# Fitting a nanobody to OBP10

How can a binder cover exposed hydrophobic side chains without stranding the charged and polar groups beside them? That is the problem at this site on OBP10, an odorant-binding protein from hoverflies (Syrphini), where helices and a loop mix both kinds of chemistry. All structures and effects on binding described here come from a prediction model, not from experiments.

The target sequence: MKFLIAVVVLAALASAEYQVKTREDLTKFRDECVAKLGTPQAELEKYKKWNFPDDETAHSYLHCILKKFELYDDEKGFNVEDIHKQMVGGSHADHSDDTHAKIENCAKEANAAEANVRAYRGALCFMREHLHLVQKSVHAHEHDHSQH

The starting nanobody: QVQLQESGGGLVQPGGSLRLSCAASGLTDNIILMGWFRQAPGKEREFVAMIQLIFDETDYADSVKGRFTISRDNGKNTVYLQMDSLKPEDTAVYYCAARTVAQLTAISEDELYSWGQGTQVTVSS

Modelled complex:
């Protein structure tokens, strides 16, 4: 009994390491989600400029994106720890506790029956509270990938 | 609220250069991107250039590519539009625009941006 519990915990920790996503990952995930959902070009142009109207097309898009980032699951909900890692990305540790609490609050406030709406509300809350951090974390892990 | 103040407009000869500046004040931590639009007499306002403030990702209208450069000042919410090889067709009122977190869900074009007052650029033949 005790060995089985310890093995499960160690396996979960070993498999739970989150890899922070980059701008290149975002571009790839955007292309994949647009293709999967059939997102109209006019709506995609809004999303590229950080405009997400409260409609089904934007709900589905952000739901797909959050899942591609491995930050949201329909059954488990938001992964607050991984969202925090994605936002701070090795940046300023001193304000991480306040940022973590705000992420946790966004995840709680995003409660909705439909998964697409829940993901959308969470994403909007994260963006409103932490937009500069989100944009910087995606950029900060972008080394000169064009030379690889 | 974000307030935008343009400067640097004026009269210039064809082939000349101007540098526009736009300083943002107020709730500047909420700014996602800044950019420039222009409106010639009797025409609709048209997009010129924009820059995302965190990623420095830029975009330009086809009519200005290779002639205009948008940039920003590190540590400040000021953007610049360097306009080279100016043509009479570039004569317009140039407006600074910003998008903030308050506009993430905006639907109407008038609410997509916070706008400056505009600065006149005149390219005389």
């Amino acid at each position: 009994m005790k060995f089985l519990i310890a093995v499960v915990v160690l396996a979960a920790l070993a498999s739970a390491e989150y890899q922070v996503k980059t701008r290149e990952d975002l571009t790839k995930f955007r292309d994949e989600c647009v293709a999967k959902l059939g997102t109209p070009q006019a709506e995609l142009e809004k999303y590229k400029k950080w405009n997400f109207p409260d409609d089904e097309t934007a709900h589905s898009y952000l739901h797909c994106i959050l899942k591609k980032f491995e930050l949201y699951d329909d059954e488990k909900g938001f992964n607050v720890e991984d969202i925090h890692k994605q936002m701070v990305g090795g940046s300023h540790a001193d304000h991480s506790d306040d940022t973590h609490a705000k992420i946790e609050n966004c995840a709680k406030e995003a409660n909705a029956a439909e998964a697409n709406v829940r993901a959308y509300r969470g994403a909007l809350c994260f963006m409103r509270e932490h937009l500069h951090l989100v944009q910087k974390s995606v950029h900060a892990h972008e080394h000169d990938h064009s030379q690889h | 609220q974000v307030q935008l103040q343009e400067s640097g407009g004026g009269l210039v000869q064809p082939g000349g250069s101007l540098r526009l500046s736009c300083a943002a004040s107020g709730l500047t931590d909420n700014i996602i991107l800044m950019g420039w639009f222009r409106q010639a007499p009797g025409k609709e306002r048209e997009f010129v250039a924009m820059i995302q403030l965190i990623f420095d990702e830029t975009d330009y209208a086809d009519s200005v590519k290779g002639r205009f450069t948008i940039s920003r000042d590190n540590g400040k919410n000021t953007v610049y539009l360097q306009m080279d090889s100016l043509k009479p067709e570039d004569t317009a009122v140039y407006y600074c625009a910003a998008r903030t977190v308050a506009q993430l869900t905006a639907i109407s074009e008038d609410e997509l941006y916070s706008w400056g007052q505009g600065t006149q650029v005149t390219v005389s033949s």

Residues are numbered sequentially along each chain, without an antibody numbering scheme. Each candidate is built from the best design so far, called the template, and compared with it. Substitutions are always in the binder.

In the starting model, CDR1 lies against target W50, L131 and H132, and CDR2 meets R23, K49 and W50. CDR3 reaches from the target's K49–F52 stretch to the helix carrying L124 and R128.

## I54E

What does glutamate do in place of I54 in CDR2? Computed binding goes down. The isoleucine only grazes target Q135, and the candidate has no reliable pose. Little contact is at stake, so the cost may lie in the added charge. The template is unchanged.

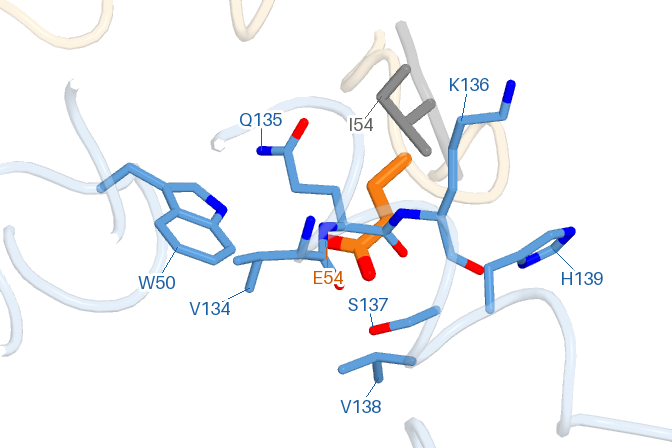
I54E is overlaid on the earlier pose near target Q135 and V138, with the old side chain gray, the new one orange and target residues blue. Only one of the repeated predictions is pictured each time, with dashes for its possible hydrogen bonds; only those that persist from model to model count as bonds in the text.

## N30D and L33R

How does CDR1 take two new charges, N30D and L33R? The pair is predicted to be harmful and is dropped. Binder N30 brushes target H132, and L33 brushes K49, but the candidate cannot be placed with confidence. Arginine beside that lysine could be repelled, although the aspartate may also contribute.

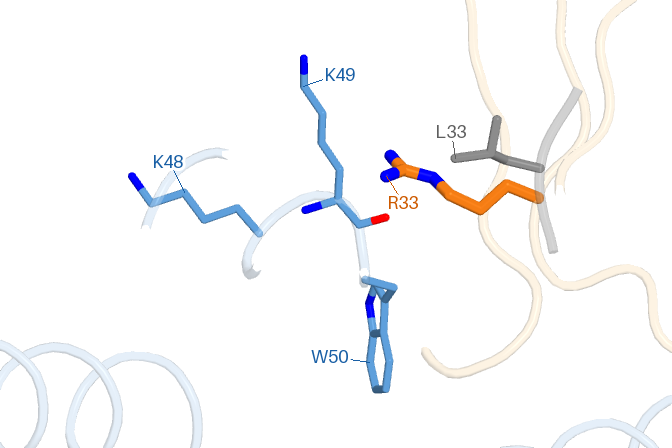
L33R is shown with target K48, K49 and W50.

## F55W and V101Q

What follows from F55W in CDR2 together with V101Q in CDR3? Computed binding falls, so neither is kept. In the template, F55 rests on target R23, and V101 on R128 and L131. No dependable pose emerges afterward. The larger ring may fit poorly, or the polar glutamine may be a poor partner for leucine.

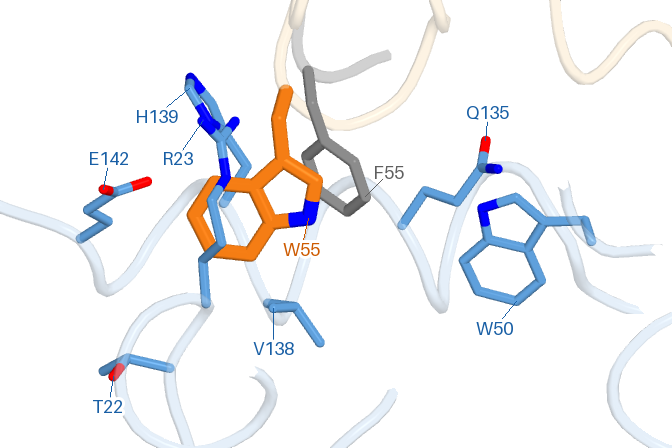
F55W is overlaid on the earlier pose near target R23, W50 and V138.

## F55N and A106V

Suppose F55N is paired with A106V in CDR3: what then? This combination is predicted to be harmful, and the template stays. Asparagine removes the ring that lies on target R23. Valine adds branching where the backbone of A106 hydrogen-bonds to target N51. Either could matter, and the candidate's pose is too uncertain to say which.

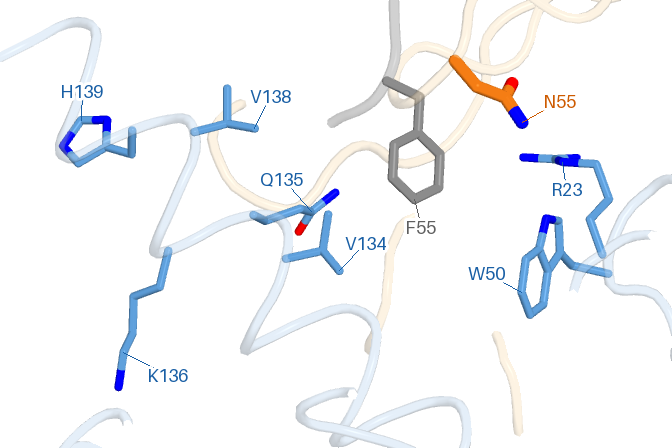
F55N is shown with target R23, W50 and Q135.

## I54Y

What does tyrosine do at binder position 54? Computed binding goes up, and I54Y enters the template. Like the isoleucine, the tyrosine only skims target Q135, so the contacts do not explain the gain.

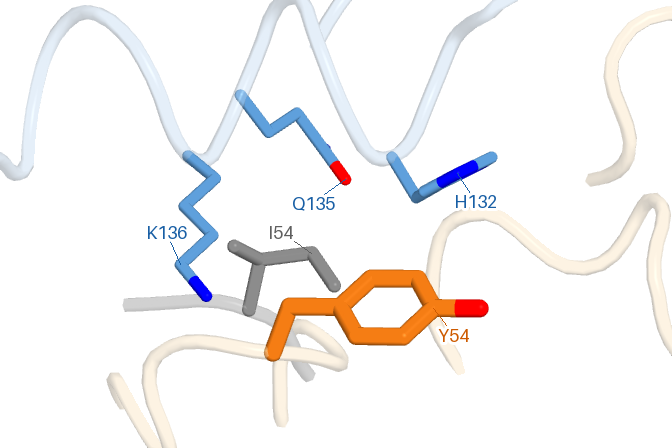
I54Y is shown with target H132, Q135 and K136.

## I32W and R99K

How do I32W in CDR1 and R99K in CDR3 affect the complex? Together they are predicted to be helpful, and both are carried forward. I32 touches target W50 and L131, while the broader tryptophan also reaches M127 and H130. R99 hydrogen-bonds to the backbone of target K49, whereas K99 lies against W50.

The pose shifts as well. Binder L33 and Q52 now pack against W50, and framework residue F47 meets K49. Binder M50 leaves K49, and Q52 gives up hydrogen bonds to W50 and the K48 backbone. Wider nonpolar coverage plausibly outweighs the lost bonds, but neither substitution can take the credit alone.

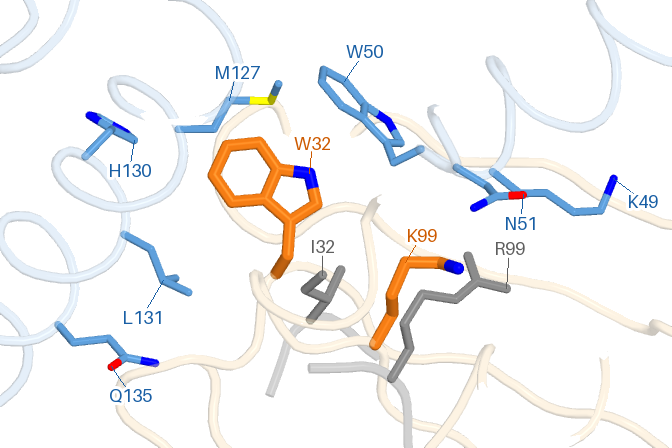
I32W and R99K are shown with target K49, W50, M127, H130 and L131.

## Y113D

What happens when Y113 in CDR3 becomes aspartate? Computed binding drops, and the tyrosine stays. It lightly touches target K49, but the aspartate finds no lasting partner despite its opposite charge. Binder K99 and L104 also lose W50, and the L104 backbone loses its hydrogen bond to N51. The tyrosine may therefore help hold CDR3 in shape.

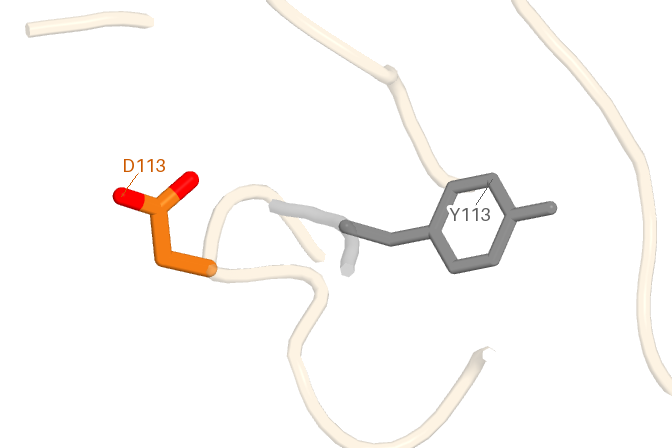
Y113D is shown with the old binder laid onto the new pose and no target residue close enough to draw.

## E57R

What comes of reversing a CDR2 charge with E57R? It is predicted to be very harmful and is discarded. In the template, E57 packs against target R23, forms a salt bridge with R30 and hydrogen-bonds to W50. The candidate has no trustworthy pose. Replacing an acid with a base beside two arginines probably turns attraction into repulsion.

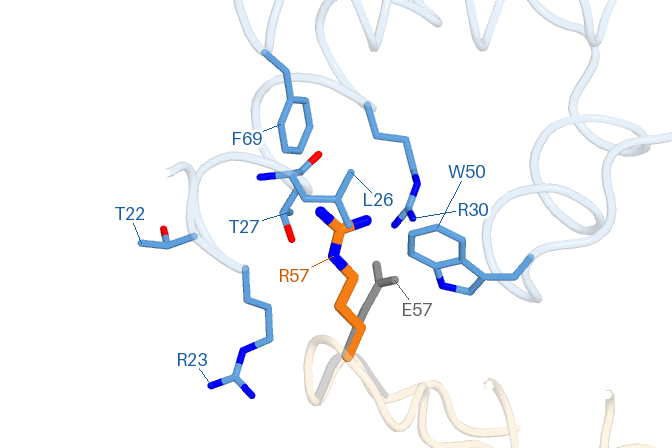
E57R is overlaid on the earlier pose near target R23, R30 and W50.

## Y54R and D56W

How does CDR2 fare with Y54R and D56W? Computed binding goes down, leaving the template as it is. By this stage Y54 lies on target H130 and V134 and hydrogen-bonds to the Q86 backbone. Arginine instead hydrogen-bonds to H130 and touches H132. The D56 backbone bonds to target R23, whereas W56 rests on A140. The pose moves, and binder F55 loses target F69. The new contacts apparently fail to repay the old ones.

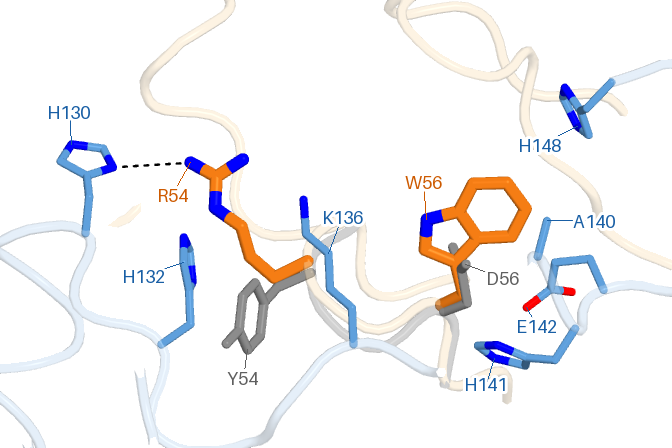
Y54R and D56W are shown near target H130, H132 and A140, with the old binder laid onto the new pose.

## I31T and Q52R

What is the effect of I31T in CDR1 with Q52R in CDR2? Computed binding falls steeply, and both are set aside. I31 has only glancing contact with target L131 and Q135, while Q52 packs against W50. The candidate cannot be positioned reliably. A long cation near target K48 and K49 is a reasonable suspect, though the threonine is not tested separately.

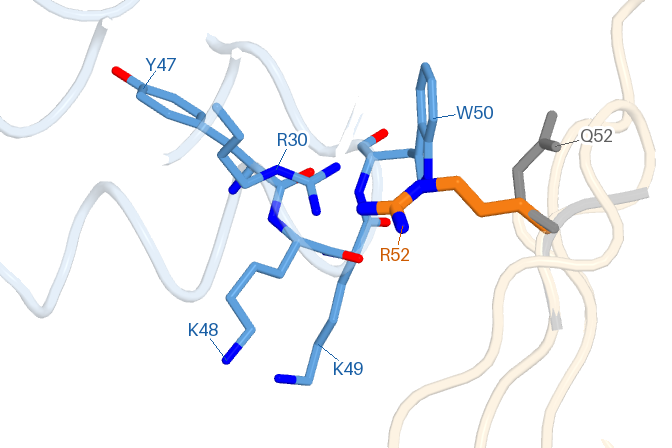
Q52R is overlaid on the earlier pose near target K48, K49 and W50.

## N30S and Y54I

What if N30S in CDR1 accompanies Y54I, a return to the original residue? The pair is predicted to be helpful and becomes part of the template. N30 grazes target L131 and H132, and serine grazes only L131. Isoleucine gives up the tyrosine's bond to the Q86 backbone but adds L131 to its contacts with H130 and V134. Binder D29 also gains a hydrogen bond to H139.

Position 54 has different neighbors now than when tyrosine first replaced isoleucine, and they may suit an aliphatic side chain. The serine could also be responsible.

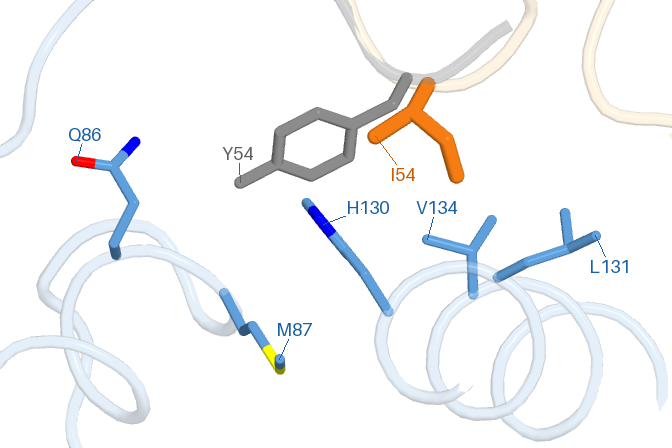
Y54I is shown with target Q86, H130, L131 and V134.

## L33K and F55Y

How do L33K in CDR1 and F55Y in CDR2 perform? They are predicted to be strongly harmful, so neither is retained. Both original residues pack against target W50, and F55 also meets H130. The candidate yields no credible pose. Adding a charge and a hydroxyl here may bury polar groups without partners.

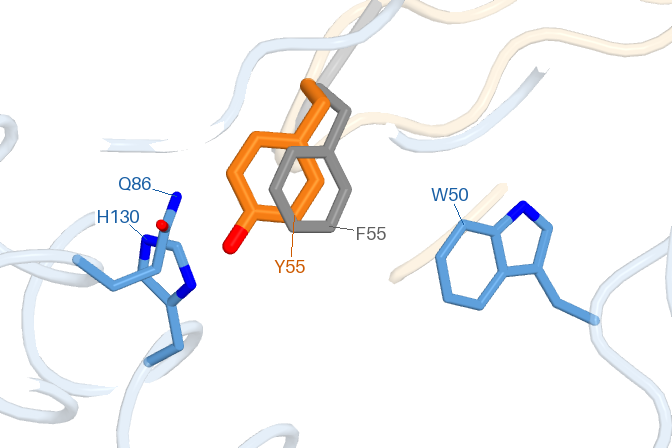
F55Y is overlaid on the earlier pose near target W50, Q86 and H130.

## S30W and T105N

What results from S30W in CDR1 and T105N in CDR3? Computed binding goes down sharply, and the template stands. S30 just reaches target L131, and T105 sits against L124. The new arrangement is uncertain. Tryptophan may crowd the edge of the site, while asparagine lacks the methyl group that suits threonine to a leucine neighbor.

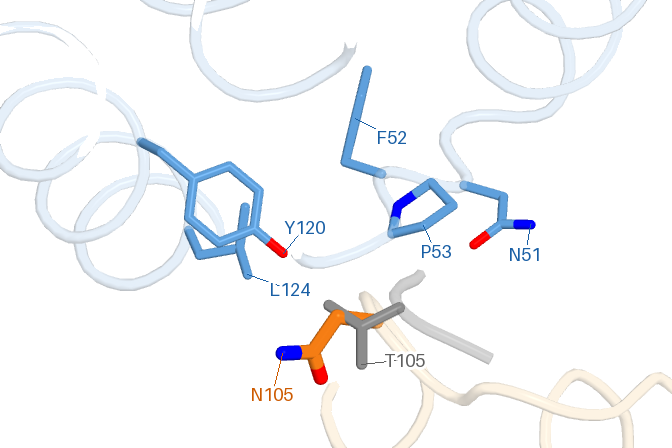
T105N is shown with target N51, F52, Y120 and L124.

## L33W

What does L33W alone do in CDR1? This substitution is predicted to be very harmful, and leucine stays. L33 packs against target W50, but tryptophan holds no consistent contact. The bond from binder D29 to H139 disappears, as does the contact of I54 with V134. Since tryptophan is also hydrophobic, the trouble is probably size or shape.

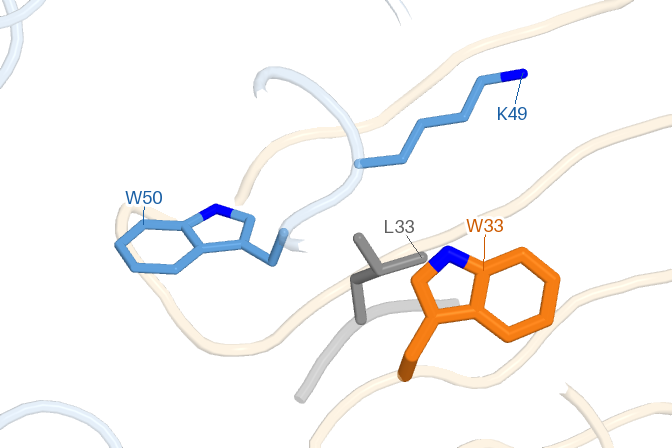
L33W is shown with target K49 and W50.

## D29L and W32Y

How does CDR1 respond to D29L and W32Y? Computed binding declines greatly, and the pair is left behind. Leucine keeps the aspartate's contact with target Q135 but cannot hydrogen-bond to H139. Tyrosine retains W50 and L131 and bonds to the W50 backbone, yet misses M127.

Elsewhere, binder L33 moves from W50 to K49, I54 trades V134 for W50, and K99 loses W50. The new hydrogen bond seems too little to offset these losses, which cannot be divided between the two substitutions.

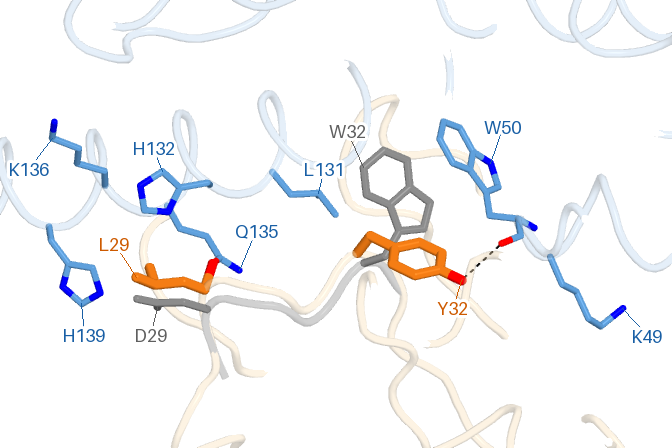
W32Y and D29L are shown with target W50, L131, Q135 and H139.

## L53F

What does phenylalanine do in place of L53 in CDR2? Computed binding rises, and L53F joins the template. Neither side chain stays in touch with the target, so the contacts offer no explanation. An effect on the loop's shape is possible.

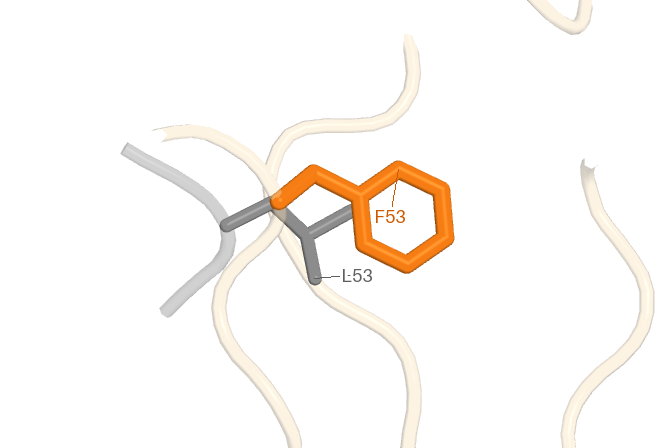
L53F is shown with no target residue close enough to draw.

## The resulting design

The best design overall carries N30S, I32W, L53F and R99K. Its computed binding is far above that of the starting nanobody, and its interface is modelled with confidence.

Its sequence: QVQLQESGGGLVQPGGSLRLSCAASGLTDSIWLMGWFRQAPGKEREFVAMIQFIFDETDYADSVKGRFTISRDNGKNTVYLQMDSLKPEDTAVYYCAAKTVAQLTAISEDELYSWGQGTQVTVSS

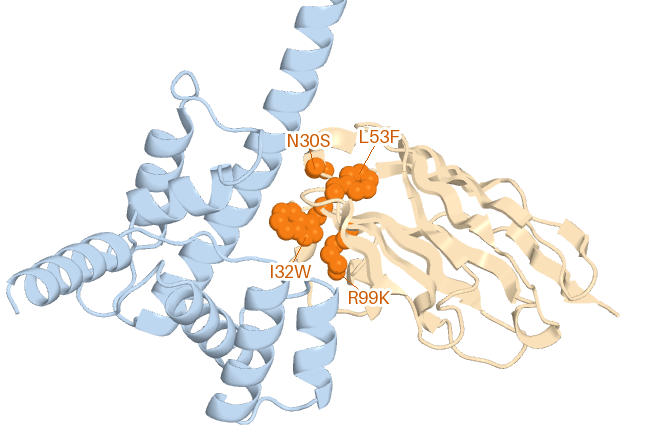
The final complex shows the target in pale blue, the binder in pale orange and the side chains that differ from the start as orange spheres.

## What this target wants

The predictions favor covering target W50 and the neighboring helix with well-fitted, largely nonpolar surfaces. Binder W32 spans W50, M127 and L131, while L33, Q52, K99 and L104 surround W50. Compact side chains follow the helix: I54 on H130, L131 and V134, V101 on R128, and T105 on L124. Framework F47 lies against K49.

The favored polar contacts have specific partners. An acid at binder position 57 meets the target's arginines, forming a salt bridge with R23 in the final model, and D29 hydrogen-bonds to H139. The backbones of binder L104 and A106 bond to target N51, and that of L104 also to the F52 backbone.

The predictions argue against arginine at 57, tryptophan at 33, glutamate at 54 and aspartate at 113. With less certainty, because these changes come in pairs, they also discourage positive charge at 33, 52 or 54, bulk at 30, and replacing D29, W32 or F55.